Engineer: The target is a DUF1059 domain-containing protein from a Xanthomonadales bacterium.

Target sequence: MKSMTCRDLGGACDLAFTGERFEEIEAQSKAHGMDMFRAQDPAHLQAMSAMRKLMENPEQMAEWYEGKRREFEAL

Starting minibinder: GEESEEERRRRLREYEGLVRFVFDWGLDLYKLLPGLSKEEAARIVLRILDKWEERAKSEEEREIVRRFKRKAERIQ

Predicted starting complex, target first:
């Protein structure tokens, strides 16, 4: 089992996600983000806004995503 | 050349995972914004994927993006 935090993945807190595959950690991070959106947590809303902007820039998004995948694989 | 067939297959699988991440996250993030319908979120995702298609570095990568664009178009 490998572990990454919300902040490790561009979020705003230290909640830990665990999994054997990066996709499992992605799913936990997304579910947490949805919970924070429903709670209207300002810091997580800012992080989600940054992610939306990142997705509009393919090179930056690819660099970010592949960097996180590599971090996961090295754990 | 410089890239083996195995390396090419892995690169394309990883690229598809990235485009799928953008597609899925884009729909979910925009669907949570007040006042946006599912159809409007899909239209925003399409505009993002247009940029990805334009910036793709190979025809195989462009075809991957086009597949996700067609999925977003079906939501409309």

Analyst: All structures and binding effects here are computed predictions, not laboratory measurements.

Engineer: What does Glu14Arg + Asp24Pro do, in the binder's first helix?

Analyst: This candidate is predicted to bind more weakly than the starting design. Glu14 has no steady contact, and Asp24 only grazes target Lys30. The candidate's placement is too uncertain to read new contacts, but proline lacks the backbone NH that helical hydrogen bonding needs, so it may distort the helix.

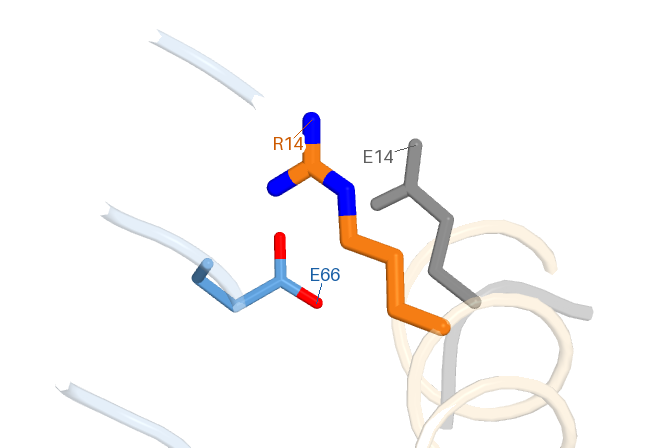
Glu14Arg near target Glu66, with the old side chain gray, the new one orange and target residues blue. In every panel, a dashed line is a polar contact in that particular model; the text counts only contacts that most of the models share.

Engineer: And Leu32Trp + Arg55Val, one in each of the first two helices?

Analyst: Predicted affinity is lower, so the starting design stays. Leu32 rests on target Met34 and Phe37, while Arg55 lies against target Pro58 and forms a salt bridge with Glu59. No reliable binding arrangement emerges, though valine cannot keep that bridge and tryptophan may be too bulky.

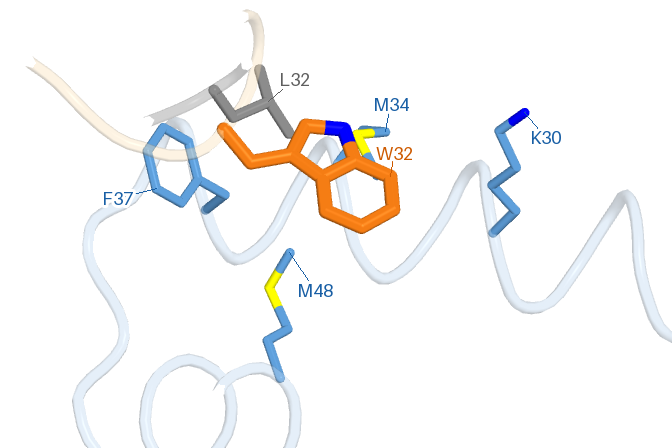
Leu32Trp, overlaid on the earlier design's pose, with target Lys30, Met34, Phe37 and Met48.

Engineer: What about Phe21Ile + Leu29Pro + Tyr30Leu in the first helix, with Lys51Asn in the second?

Analyst: It underperforms in silico. Phe21 nestles against target Glu26, Met61, Trp64 and Tyr65, and Leu29 against target Met34, Met48 and Arg52. Tyr30 also leans on that arginine, while Lys51 makes only glancing contact. The new contacts are unresolved, but losing aromatic rings and putting proline in a helix could both hurt.

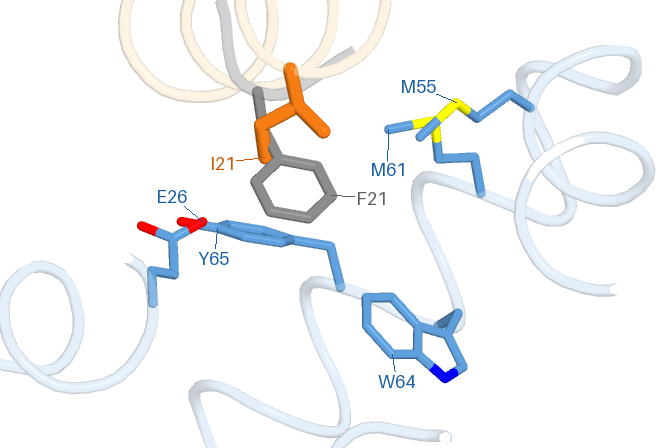
Phe21Ile with target Glu26, Met55, Met61, Trp64 and Tyr65.

Engineer: How does Val22Tyr + Arg55Ser fare?

Analyst: It is predicted to bind more weakly, without a dependable placement. In the first helix, Val22 fits against target Met55 and Met61, where tyrosine may lack room. Serine also removes the charge that pairs with target Glu59.

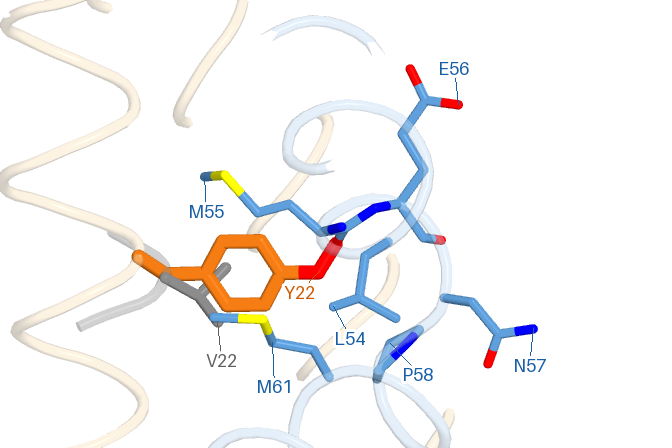
Val22Tyr beside target Met55, Pro58 and Met61.

Engineer: And Leu18Phe + Leu32Val, both in the first helix?

Analyst: Predicted affinity is far lower. Leu18 sits against target Ala62 and Tyr65, and Leu32 against target Met34 and Phe37. With no clear picture of the complex, I can only suggest that phenylalanine crowds one patch or valine falls short of the other.

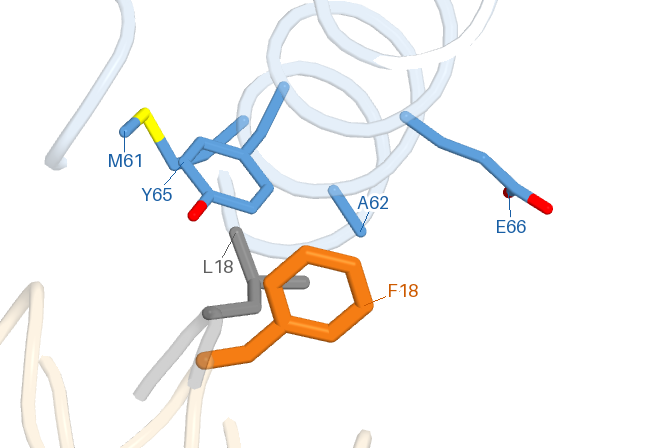
Leu18Phe with target Met61, Ala62, Tyr65 and Glu66.

Engineer: What happens with Asp24Ser + Leu33Glu?

Analyst: It outperforms the starting design in silico and becomes the best design so far. Ser24 hydrogen-bonds to target Lys30, which aspartate only grazed. In the loop after the first helix, Leu33 merely brushed target Phe37, whereas Glu33 forms a salt bridge with target Arg52. Binder Tyr30 also gains a hydrogen bond to that arginine, and binder Trp25 reaches target Met48. Either mutation could drive the gain.

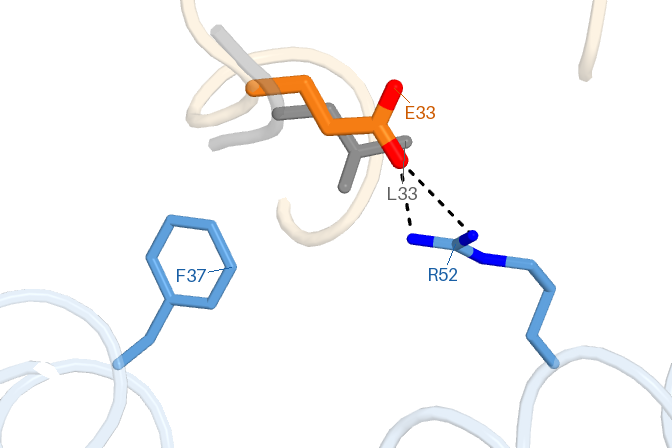
Leu33Glu with target Phe37 and Arg52.

Engineer: Building on that, what about Phe21Asn + Tyr30Ala?

Analyst: This candidate is predicted to bind more weakly than the best design so far. Asn21 scarcely reaches target Glu26 and abandons target Met61, Trp64 and Tyr65. Ala30 loses both the packing and the hydrogen bond with target Arg52. These smaller side chains probably leave uncovered the surfaces that the rings buried.

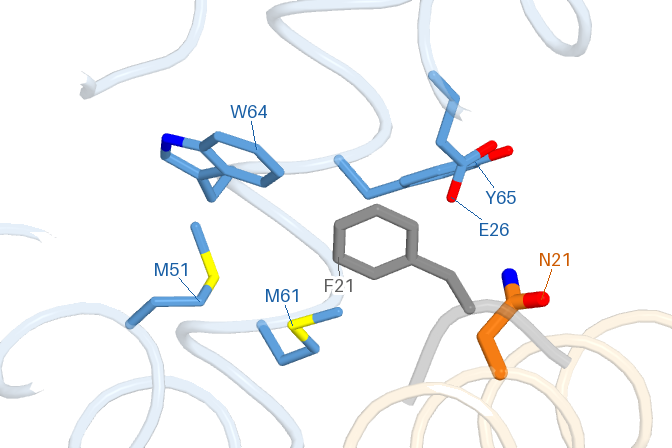
Phe21Asn with target Glu26, Met51, Met61, Trp64 and Tyr65.

Engineer: And Glu14Arg + Glu33Gln?

Analyst: It underperforms in silico. In the best design so far, Glu14 lies against target Arg69, though near the like-charged Glu73. Arg14 instead puts a positive charge beside target Arg69, while neutral Gln33 gives up the salt bridge to target Arg52. Repulsion and lost attraction are both plausible costs.

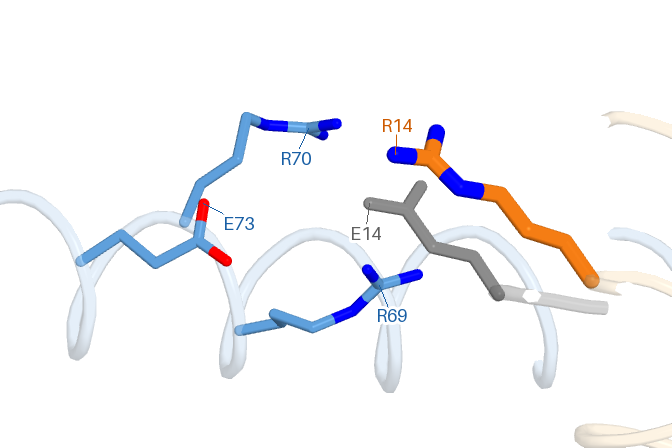
Glu14Arg with target Arg69, Arg70 and Glu73.

Engineer: How about Val22Trp + Ser24Tyr?

Analyst: Predicted affinity is lower. Trp22 hydrogen-bonds to the backbone of target Met55 but loses valine's contact with Met61, and Tyr24 loses serine's hydrogen bond to target Lys30. The salt bridge from binder Arg55 to target Glu59 also disappears, suggesting that the added bulk shifts the fit.

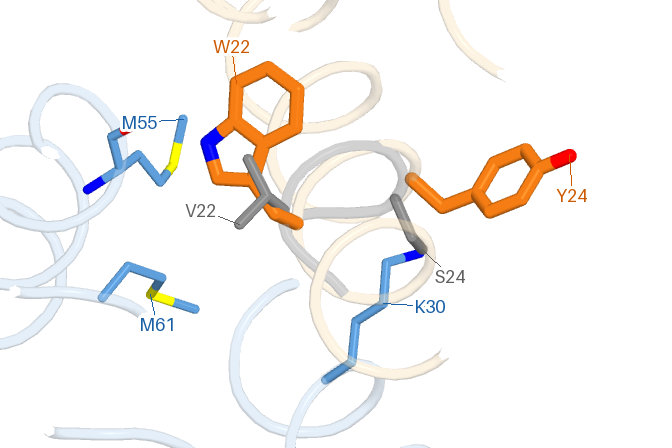
Val22Trp + Ser24Tyr with target Lys30, Met55 and Met61.

Engineer: What does Glu14Asn + Gly17Ala do in the first helix?

Analyst: It is predicted to bind more tightly, and both mutations carry forward. Asn14 stays against target Arg69 and adds a hydrogen bond, without placing a negative charge near target Glu73. Ala17 only skims target Glu23, Tyr65 and Arg69, but alanine generally steadies a helix better than glycine. Either effect may help, even though binder Tyr30 loses its hydrogen bond.

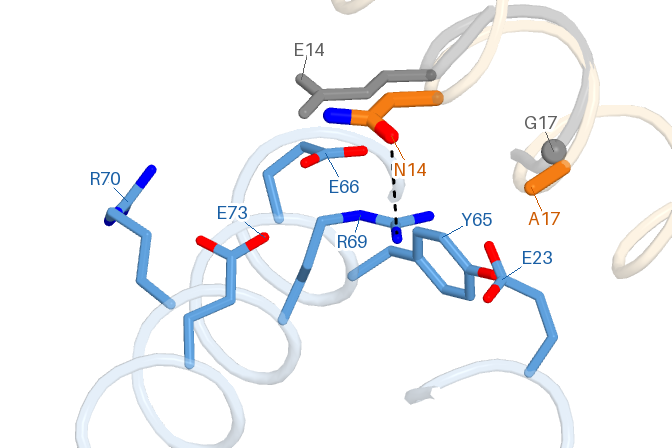
Glu14Asn + Gly17Ala with target Glu23, Tyr65, Arg69 and Glu73.

Engineer: And Phe21Trp + Val22Ser + Glu33Ala + Ile44Leu?

Analyst: It underperforms the best design so far by a wide margin in silico. Trp21 reaches target Lys30 but loses phenylalanine's contacts with target Met51 and Trp64. Ser22 hardly meets target Met55 and Met61, which valine covered. Ala33 drops what is only a faint contact in this background, and position 44, in the second helix, has no steady contact either way. Poorer nonpolar packing at 21 and 22 seems the likeliest cause.

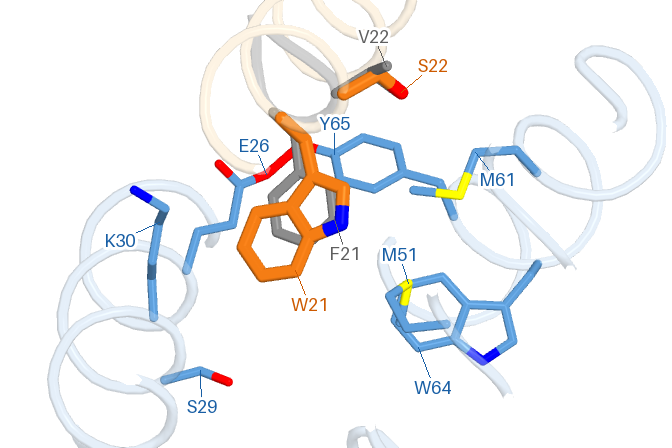
Phe21Trp + Val22Ser with target Glu26, Lys30, Met51, Met61, Trp64 and Tyr65.

Engineer: What about Leu18Thr + Ile44Ala?

Analyst: It is predicted to bind more weakly. Thr18 keeps target Ala62 and Tyr65 but loses Met61, which leucine reaches in this background. Ala44 stays off the interface, so any cost there may come through the binder's own fold.

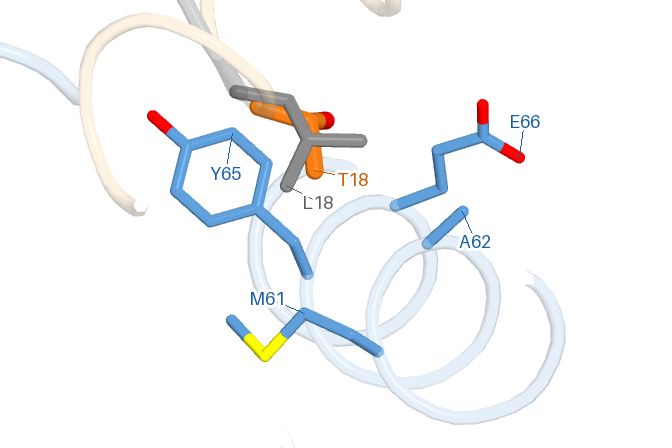
Leu18Thr with target Met61, Ala62, Tyr65 and Glu66.

Engineer: How does Trp25Thr + Asp28Met + Tyr30Phe + Leu32Met fare, all along the first helix?

Analyst: Predicted affinity is far higher, making this the best design so far. Trp25 spanned target Lys30, Met34, Met48 and Met55, while Thr25 keeps only Met55. Met28 gives up aspartate's salt bridge but still lies along target Lys30 and Met34. Phe30 settles on target Arg52, where tyrosine had lost steady contact, and Met32 keeps target Met34 and Phe37.

Binder Phe21 now also reaches target Met55, and the backbone of binder Leu29 hydrogen-bonds to target Arg52. Less bulk and flexible methionines may let the helix seat better, but no single mutation can take the credit.

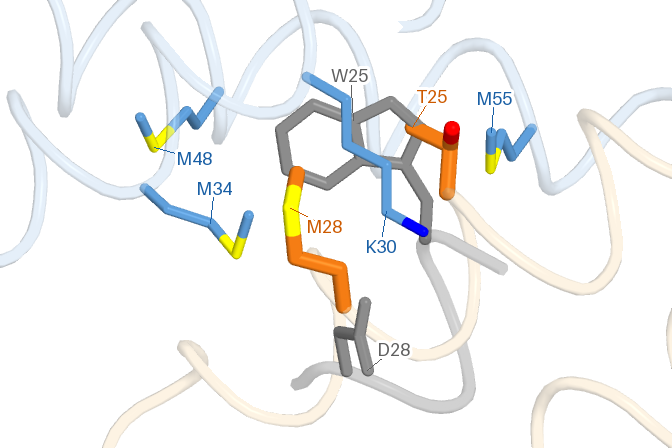
Trp25Thr + Asp28Met with target Lys30, Met34, Met48 and Met55.

Engineer: What if Met28Asp + Met32Leu restores those original residues?

Analyst: That is predicted to bind much more weakly, so the methionines stay. Asp28 regains the salt bridge to target Lys30, while Leu32 trades target Met34 for Met48. Binder Phe21 loses target Met55, and binder Leu29 loses its backbone hydrogen bond. At least one methionine appears important to the fit.

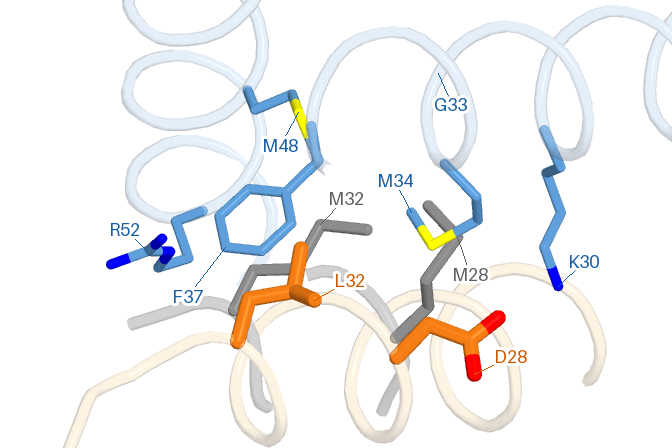
Met28Asp + Met32Leu with target Lys30, Met34, Phe37 and Met48.

Engineer: And Ser24Asp + Phe30Tyr, also original residues?

Analyst: Predicted affinity is much lower. Asp24 turns the hydrogen bond with target Lys30 into a salt bridge, and Tyr30 still rests on target Arg52. Those contacts do not explain the drop, but the same contacts at binder Phe21 and Leu29 vanish again, hinting at a shifted helix.

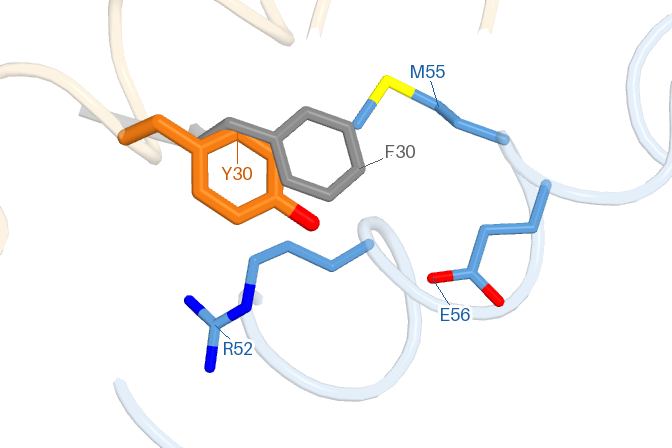
Phe30Tyr with target Arg52, Met55 and Glu56.

Engineer: What about Ser24Asp + Phe30Gln + Met32Ile + Glu33Trp?

Analyst: It underperforms heavily in silico. Asp24 only grazes target Lys30, Gln30 barely reaches target Arg52, and Ile32 keeps target Phe37 but loses Met34. Trp33 lies against target Arg52 but cannot replace the salt bridge that glutamate makes in this background. Binder Leu29 loses its backbone hydrogen bond too, so a looser hold on that arginine probably contributes.

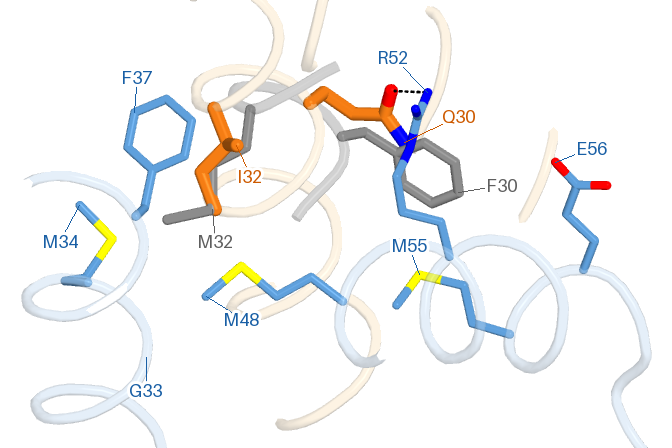
Phe30Gln + Met32Ile with target Met34, Phe37, Met48 and Arg52.

Engineer: And Leu18Ala + Trp52Tyr?

Analyst: It is predicted to bind far more weakly. Ala18 keeps target Tyr65 but loses Ala62 and Glu66. In the second helix, Tyr52 holds target Pro58 and Met61 and hydrogen-bonds to the backbone of Met55, yet loses tryptophan's contact with Ala62. Shrinking both side chains probably leaves that patch underfilled.

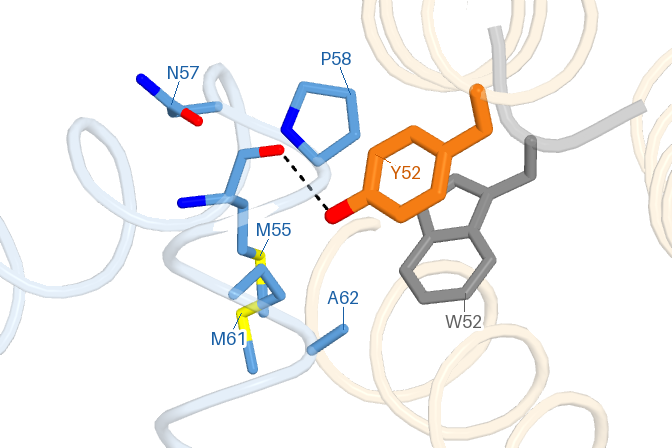
Trp52Tyr with target Met55, Pro58, Met61 and Ala62.

Engineer: Which design is best overall?

Analyst: The one carrying Glu14Asn + Gly17Ala + Asp24Ser + Trp25Thr + Asp28Met + Tyr30Phe + Leu32Met + Leu33Glu. It is predicted to bind far more tightly than the starting design, with a confidently modelled interface.

Final sequence: GEESEEERRRRLRNYEALVRFVFSTGLMLFKMEPGLSKEEAARIVLRILDKWEERAKSEEEREIVRRFKRKAERIQ

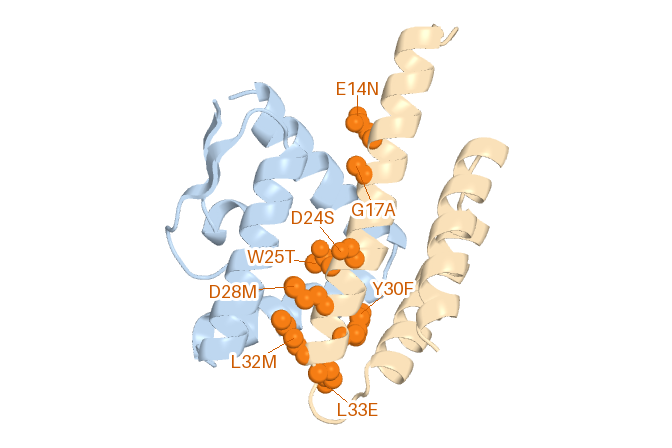
The final complex, with the target pale blue, the binder pale orange and side chains that differ from the start as orange spheres.

Engineer: What does this target want from a binder?

Analyst: The predictions favor well-fitted nonpolar side chains along its methionine-rich helices. Binder Phe21 lies against target Met55, Met61, Trp64 and Tyr65, while binder Leu18 and Trp52 cover the area around target Ala62. Binder Leu29 and the small Thr25 meet target Met55, and flexible methionines at 28 and 32 cover target Met34.

Around that core, they favor neutral hydrogen-bonding residues at binder positions 14 and 24, facing target Arg69 and Lys30. Target Arg52 takes the ring of binder Phe30 and the negative charge of binder Glu33, while binder Arg55 pairs with target Glu59.

The predictions argue against proline in the first helix, positive charge at 14, large rings at 22, and replacing Leu18 or Phe21. They also disfavor trading the fitted packing for a salt bridge to target Lys30. Since every candidate combines mutations, these preferences are firmer as a pattern than at any single position.